Engineer: A cysteine sits in a loop just ahead of a helix at this site on our target, a thioredoxin-dependent peroxiredoxin from Actinomycetes. The binder is a 73-residue minibinder.

Target sequence: MLEIGSSAPDITLEDTEGKTVRLSGYQGQGPVLIYFMRSATCPVCNRHVQDLVRSELDGVRVLIAVPADRQEAARWKAKRRVPFTVLVGRPHDEVGLARKVFGSMQQSGSILIDAQGIVRHAHGATMPTAGYDKKGITAAVQALRTGV

Starting binder: GLVFNDDDRKFIRKFVKLFLAENPGEKGKEKLIYVILSAQEKQYKNVDDEKEWDELVDYDYKVMEYVEELLKQ

In silico complex, binder last:
Amino acid sequence: MLEIGSSAPDITLEDTEGKTVRLSGYQGQGPVLIYFMRSATCPVCNRHVQDLVRSELDGVRVLIAVPADRQEAARWKAKRRVPFTVLVGRPHDEVGLARKVFGSMQQSGSILIDAQGIVRHAHGATMPTAGYDKKGITAAVQALRTGV
Amino acid sequence: GLVFNDDDRKFIRKFVKLFLAENPGEKGKEKLIYVILSAQEKQYKNVDDEKEWDELVDYDYKVMEYVEELLKQ
């Protein structure tokens, strides 16, 4: 995983509409949280996305990353009424969320990047429910808000 | 509707014990998780109702949460 306090890599990604998304393009626009799903069909990951929607992280742009092609991700986003930008392909590889060599389970996790492009939260896990570190995300967001 | 209860916990404990007896070690634990996820994902093929979908997602999450708890032992 990325290291807390390091500059986030300037990753070029694609969303479900085919629009190019550069992570550095969010610098100066407020913090960005990216939740990385194991798969669009994983019920545990879908529960985590539901919780992100309900959390209403004011002042934080939430992005969802899925290891899926654009059409599959777009169908999922529409069917589940996901309000966030959805990034496609395998953005997981760019942040060190590896596949297991002897297993097929994709790691899930999250990163929080502040308005200066610095990593403030980074989390990854193989076990399904462990991929959503809500307490770590909440604490990192709160720390940014209190940095008067 | 599907409600995660003590009968489910009893069944899961038995299933996990039998599975790991046949599939020991860390590789067996990973295989167990993969098998459960694969079975769960198939449940959604014919679920079009949003309330039914939400209930199934919540149930499946609780199943996986319990399985993961057992694997820590």
């Amino acid at each position: 995983m990325l290291e807390i306090g390091s500059s986030a890599p300037d990753i070029t990604l694609e969303d479900t509409e085919g629009k190019t998304v550069r992570l550095s393009g969010y610098q100066g626009q407020g913090p960005v949280l990216i939740y990385f799903m194991r798969s669009a069909t994983c019920p545990v990951c879908n529960r985590h996305v539901q919780d992100l929607v309900r959390s209403e992280l004011d002042g934080v742009r939430v992005l969802i990353a899925v290891p899926a092609d654009r059409q599959e991700a777009a169908r999922w986003k529409a069917k589940r009424r996901v309000p966030f930008t959805v990034l496609v392909g395998r953005p997981h590889d760019e942040v060190g969320l590896a596949r297991k060599v002897f297993g097929s389970m994709q790691q899930s996790g999250s990163i929080l990047i502040d308005a200066q492009g610095i990593v403030r939260h980074a989390h990854g896990a193989t076990m399904p429910t462990a991929g959503y570190d809500k307490k770590g995300i909440t604490a990192a967001v709160q720390a940014l808000r209190t940095g008067v | 509707g599907l409600v995660f209860n003590d009968d489910d916990r009893k069944f899961i404990r038995k299933f996990v014990k039998l599975f790991l007896a046949e599939n020991p070690g860390e590789k067996g634990k990973e295989k167990l998780i993969y098998v459960i996820l694969s079975a769960q994902e198939k449940q959604y093929k014919n679920v079009d109702d949003e309330k039914e979908w939400d209930e199934l997602v919540d149930y499946d999450y609780k199943v996986m949460e319990y399985v993961e708890e057992l694997l820590k032992q």

Analyst: That is the target's C42, which faces the binder's second helix. All structures and changes in binding here are computed, with none measured. Mutations are always in the binder, and the partners I name are the target's. Each mutant is compared with the parent, the best design so far.

Engineer: What about I33V with Y61Q? I33 rests on the target's M105, M127 and P128, and Y61 on V44, R47, H48 and T129.

Analyst: The mutant is far less likely to bind, by the model, and has no reliable placement. Both side chains shrink, which may leave too little nonpolar surface against the target.

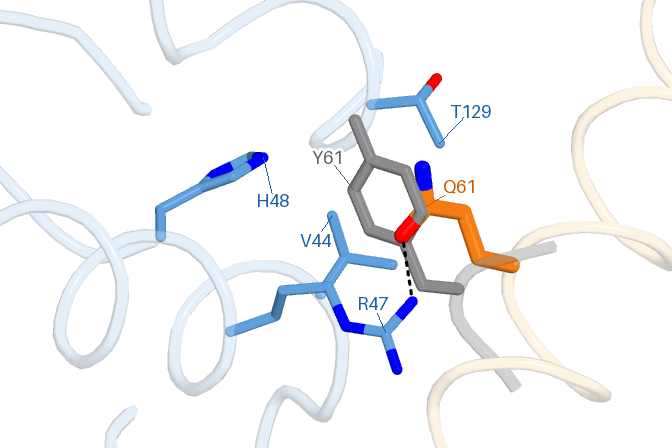
Y61Q beside the target's V44, R47, H48 and T129, with the old side chain gray, the new one orange and target residues blue. Dashes in these pictures mark polar contacts in a single prediction; the text follows the consensus of the predictions, so the two can differ.

Engineer: And L37W with E41H? L37 lies against the target's R38 and P128, while E41 hydrogen-bonds to T41 and touches C42.

Analyst: By the score, it is far inferior. W37 keeps R38 but trades P128 for M105. H41 hydrogen-bonds to S39 and T41 but leaves C42. The rings may fit poorly beside the cysteine loop, though either could be responsible.

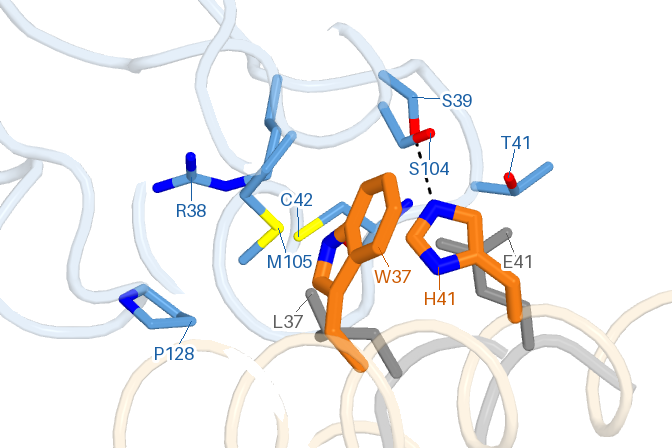
E41H and L37W near the target's R38, S39, T41, C42, M105 and P128.

Engineer: E50 forms a salt bridge with the target's R80, and D58 with R47. What do E50D and D58N do?

Analyst: They make binding less likely, by the model. D50 pairs with R81 instead, and neutral N58 only grazes R47 and Q50. Giving up the original charge pairs may cost something in this setting, but neither mutation is isolated.

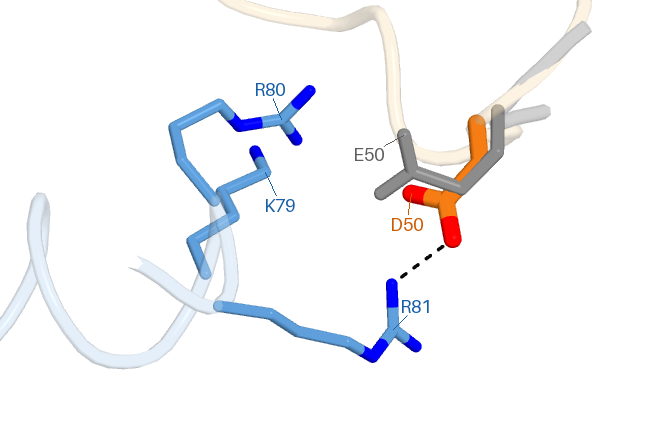
E50D with the target's K79, R80 and R81.

Engineer: Suppose E50N comes with W53R. Besides E50's bridge, that changes a ring lying on the target's N46 and R80.

Analyst: That mutant is far inferior by the score. N50 hydrogen-bonds to R80 and the K79 backbone, while R53 hardly reaches either residue. The binder's Y44 and K45 gain contacts, but E41 and E68 lose hydrogen bonds. Removing an acid and adding arginine probably suits this positive patch poorly.

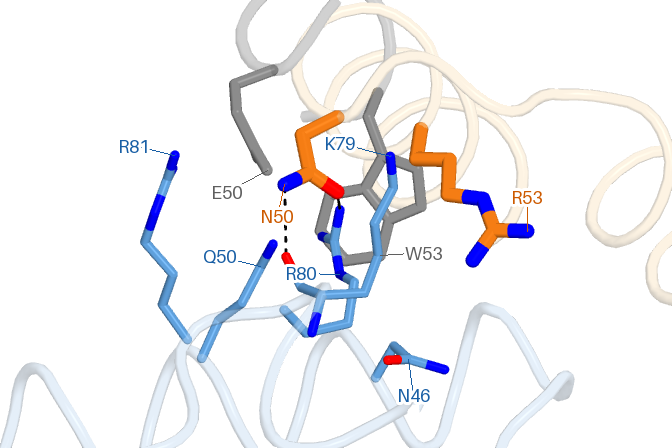
E50N and W53R near the target's N46, K79, R80 and R81.

Engineer: How about D60Y, M64S and E68W? D60 touches the target's P43, and M64 covers V44, P128 and T129. E68 contacts M127 and P128 and hydrogen-bonds to T129's side chain and backbone.

Analyst: The model makes binding much less likely. Y60 stays on P43, but S64 scarcely meets V44 and T129. W68 lies on M127, T129 and A130 without the hydrogen bonds, and the binder's I33 leaves P128. Thinner packing and lost polar anchoring are both plausible causes.

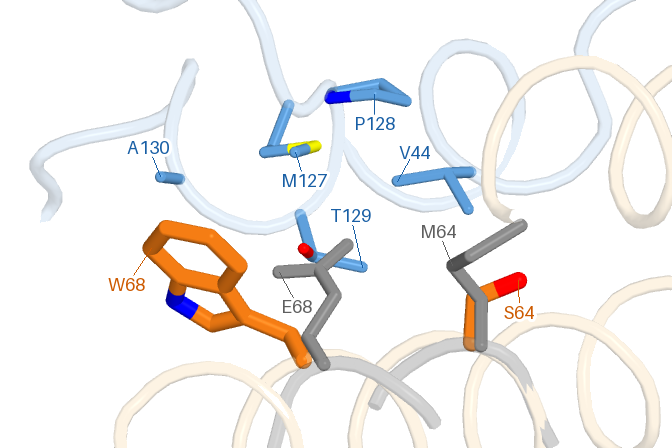
E68W and M64S with the target's V44, M127, P128, T129 and A130.

Engineer: What of D58P and Y61I? Both old residues meet the target's R47, and Y61 also spans V44, H48 and T129.

Analyst: The score rates it far inferior, with no dependable pose. Proline lacks the backbone NH that a helix needs, so it may distort the binder's third helix. Isoleucine may also lack tyrosine's reach.

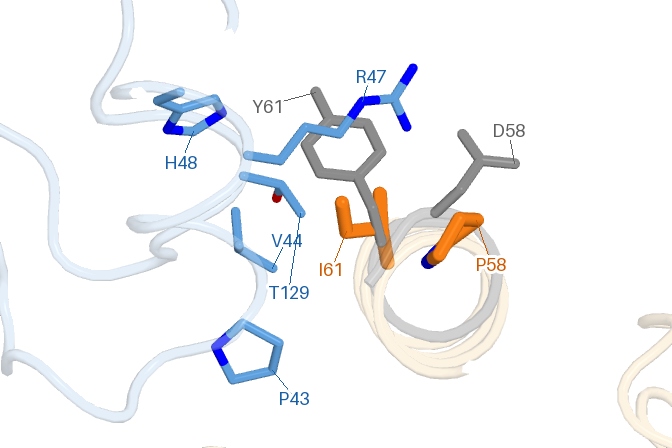
Y61I and D58P beside the target's V44, R47, H48 and T129.

Engineer: Take W53Y and E68K. W53 sits on the target's N46 and R80, and E68 on M127 through T129.

Analyst: This one is much less likely to bind, by the model. Y53 retains only R80, and K68 only M127. Despite gains elsewhere, including a hydrogen bond from the binder's Y61 to H48, E50 loses its bridge. Lysine cannot accept hydrogen bonds as glutamate does, which may matter at T129.

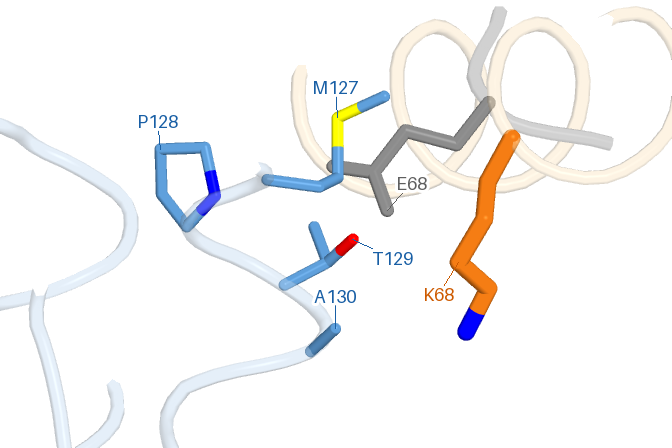
E68K against the target's M127, P128, T129 and A130.

Engineer: And Y34L with E50P? Y34 touches the target's M105, and E50 pairs with R80.

Analyst: It comes out far inferior by the score. L34 shifts to S104 and the binder's E30 meets V101, but P50 has no lasting partner. I suspect the missing acid, although the loss of M105 could contribute.

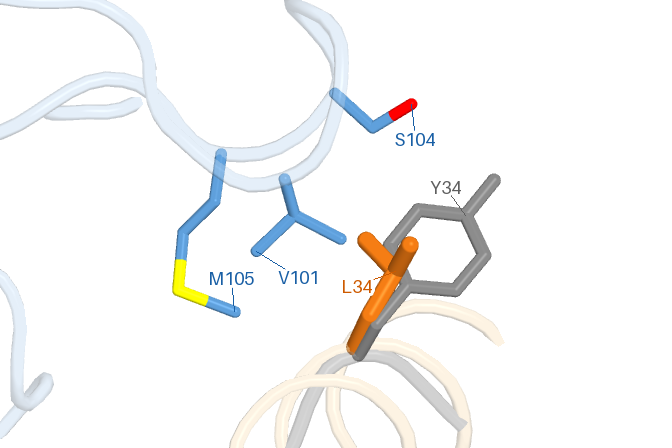
Y34L near the target's V101, S104 and M105.

Engineer: What happens with Y44L and E68M? Y44 lies on the target's P43, and E68 hydrogen-bonds to T129.

Analyst: Binding is less likely, by the model. L44 keeps P43, whereas M68 holds only M127. The binder's L37 gains M105 as I33 and Y34 lose it. Since leucine preserves its contact, the lost T129 hydrogen bonds are the likelier cause.

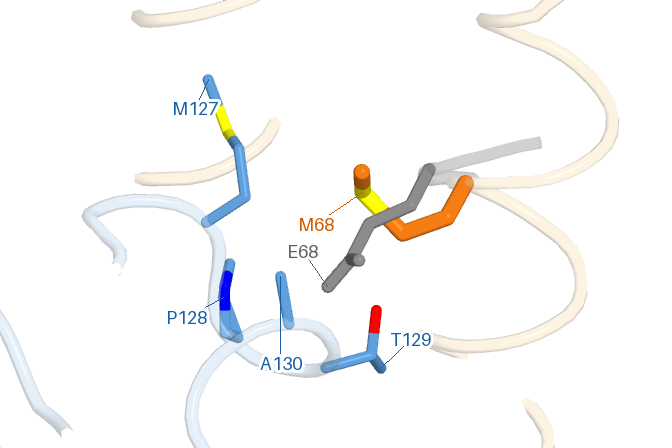
E68M with the target's M127, P128, T129 and A130.

Engineer: How do I33L and Q40M fare? I33 contacts the target's M105, M127 and P128, and Q40 contacts P43.

Analyst: The mutant is superior by the score and becomes the parent. L33 keeps M105 and P128, M40 stays on P43, and the binder's Y61 gains a hydrogen bond to H48. Methionine may suit the nonpolar proline ring better than an amide does, and leucine favors helices more than isoleucine. The credit cannot be divided.

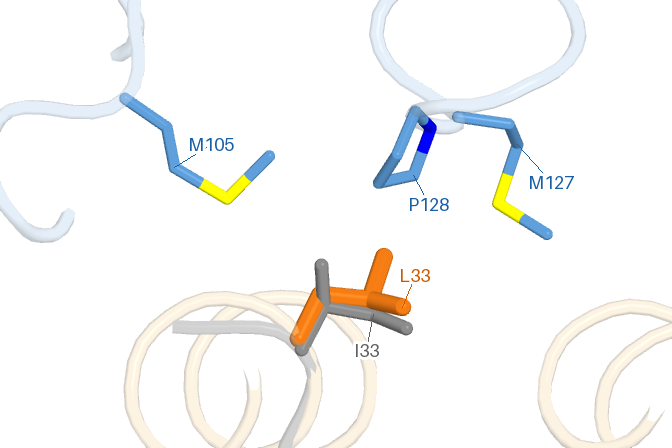
I33L beside the target's M105, M127 and P128.

Engineer: On that parent, what about Y44L with E50D? The old partners are the target's P43 and R80, respectively.

Analyst: The model finds it more likely to bind, so both mutations carry forward. L44 holds P43, and D50 forms salt bridges with K79, R80 and R81. The binder's E41 gains a hydrogen bond to S39, D48 gains one with K79 through the backbone, and K45 meets T41, though Y61 loses its bond to H48. The shorter acid seems to fit the basic cluster here. Both mutations appeared earlier in inferior mutants, so context evidently matters.

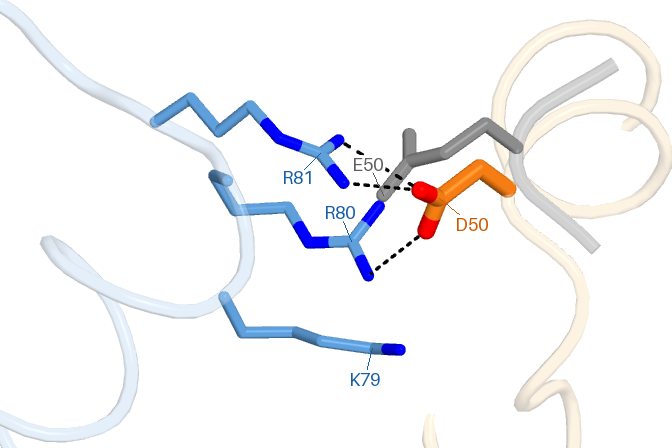
E50D among the target's K79, R80 and R81.

Engineer: Consider D50E with W53Y. D50 pairs with that cluster, and W53 rests on the target's N46 and R80.

Analyst: By the score, the pair is far inferior. E50 bridges only to R81, while Y53 touches R80 and hydrogen-bonds to N46. The binder's D48 swaps its backbone bond with K79 for a salt bridge, and L37 leaves M105. The longer acid may sit less well, and tyrosine offers less surface than tryptophan.

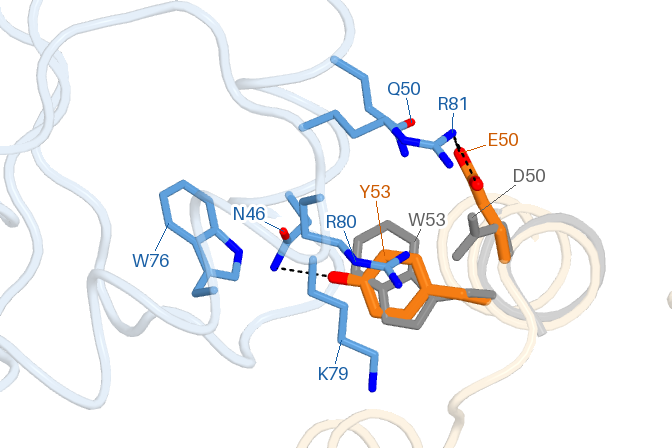
W53Y and D50E near the target's N46, K79, R80 and R81.

Engineer: And V57I, M64L and E68K? V57 touches the target's P43 and R47, M64 touches V44, and both M64 and E68 meet P128 and T129.

Analyst: Binding becomes far less likely, by the model, and no trustworthy pose emerges. The other mutations conserve chemistry, so the charge reversal at 68 is my main suspect, though altered shapes could also disrupt packing.

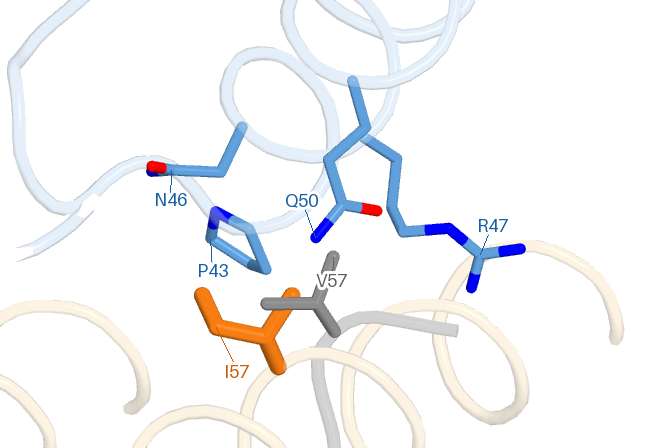
V57I with the target's P43, N46, R47 and Q50.

Engineer: What about E30Y, D48E and V57L? E30 skims the target's G103, S104 and T126, D48 has its backbone bond with K79, and V57 meets P43 and R47.

Analyst: It is about level by the score, so the parent stays. Y30 settles on V101 and T126, and L57 adds N46, but E48 only brushes K79. The binder's E41 gains a bridge to R38, while D50 loses its bridge to K79. Gains and losses may cancel.

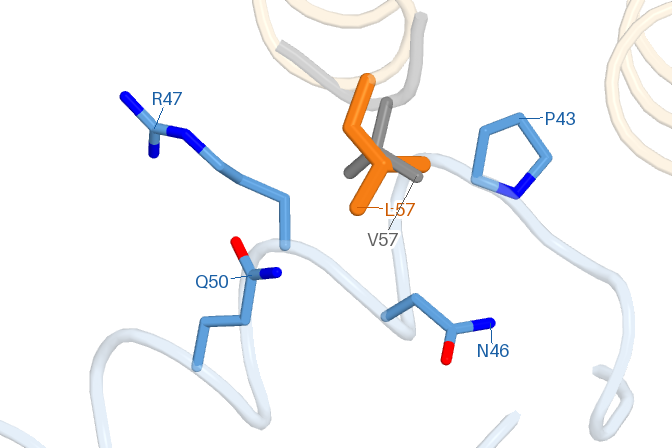
V57L beside the target's P43, N46, R47 and Q50.

Engineer: Then A39G with V63A? Neither old residue has a consistent target partner.

Analyst: The mutant is about as likely to bind, by the model, and is not kept. The smaller residues make no lasting contact either, which probably explains the tolerance.

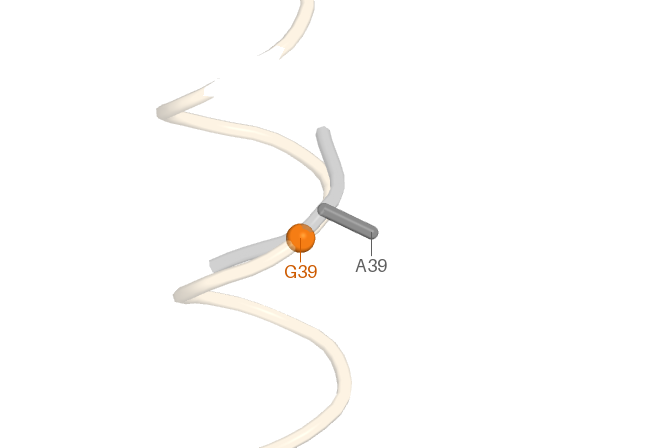
A39G, with no target residue near enough to be drawn.

Engineer: How about K27E, K31L and D58N? Neither lysine keeps a target contact, and D58 bridges to the target's R47.

Analyst: This mutant is superior by the score and takes over as parent. E27 stays clear of the target, L31 grazes V101, and N58 just reaches R47. The contacts don't explain the gain, though shedding positive charge may help near a basic surface. The R47 bridge is apparently dispensable here.

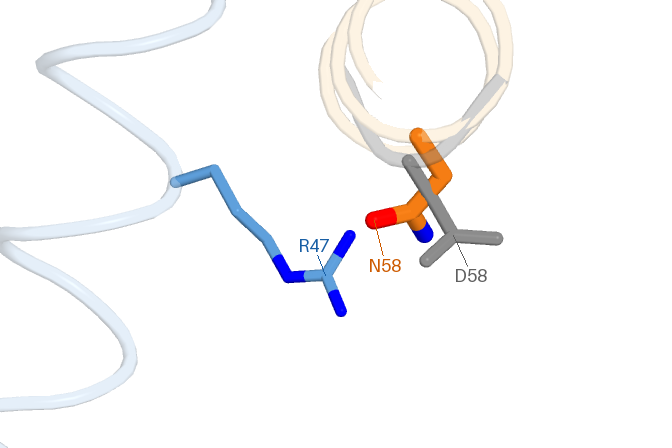
D58N next to the target's R47.

Engineer: What follows from E41L, Y61F and M64T? E41 hydrogen-bonds to the target's S39 and T41 and touches C42. Y61 covers V44, R47 and T129, and M64 covers V44, P128 and T129.

Analyst: The model rates it far less likely to bind and cannot place it reliably. Leucine cannot make those hydrogen bonds, phenylalanine lacks the hydroxyl, and threonine is short. Any of these could matter.

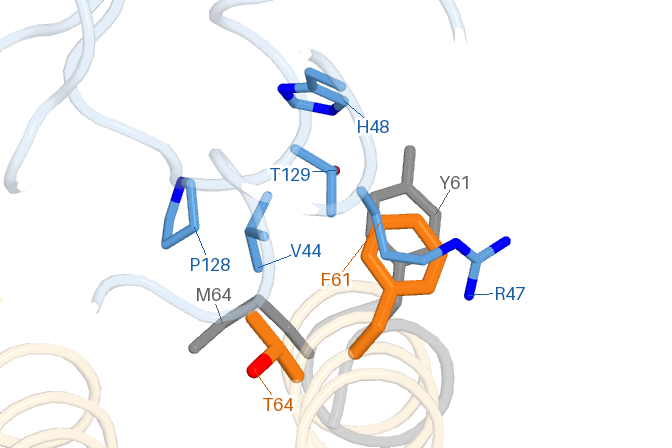
Y61F and M64T near the target's V44, R47, P128 and T129.

Engineer: And Y34V, D60Y and Y61M? Y34 now lies on the target's V101, S104 and M105, D60 on P43, and Y61 on V44, R47 and T129.

Analyst: That mutant is inferior by the score. Each new residue keeps the old partners, and the binder's E41 gains a bridge to R38, but M64 loses T129 and E68 loses P128. Smaller side chains at 34 and 61 may fill the interface less snugly.

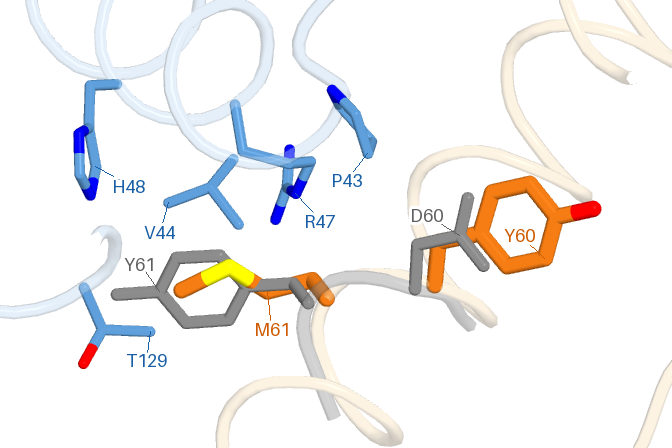
Y61M and D60Y with the target's P43, V44, R47 and T129.

Engineer: Which design is best overall?

Analyst: The one carrying K27E, K31L, I33L, Q40M, Y44L, E50D and D58N. It is far superior to the start by the score, and its predicted interface is confident.

Final binder: GLVFNDDDRKFIRKFVKLFLAENPGEEGKELLLYVILSAMEKQLKNVDDDKEWDELVNYDYKVMEYVEELLKQ

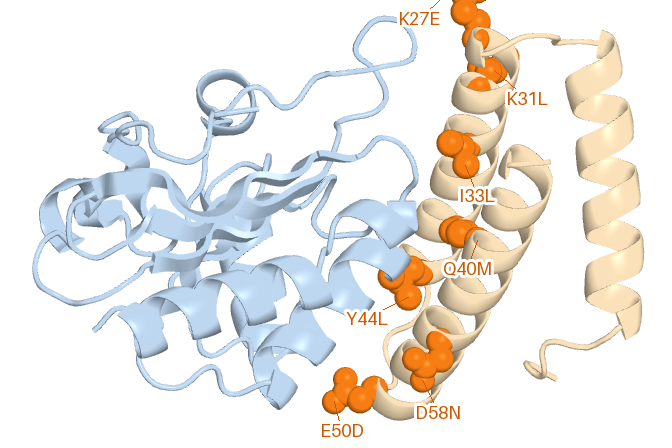
The whole final complex, with the target pale blue, the binder pale orange and side chains that differ from the start as orange spheres.

Engineer: So what does this target want from a binder?

Analyst: The predictions favor nonpolar cover with polar anchors. The binder's L33, Y34 and L37 cover the target's M105, with L33 and L37 also on P128. Its M40, L44 and V57 surround the target's P43, while a broad Y61 and a long M64 lie across V44 and T129.

For anchors, they favor the binder's E41 hydrogen-bonding to S39 and T41 beside the cysteine, and E68 accepting hydrogen bonds from T129. They also favor a short acid at 50 facing the target's K79, R80 and R81, with the binder's W53 alongside on N46 and R80. Binder positions 39 and 63 look tolerant, and 58 needs no charge.

The mutations came in groups, so single positions remain inferences. Still, the predictions argue against removing the acids at binder positions 41, 50 and 68, replacing W53, Y61 or M64, and putting proline in the third helix.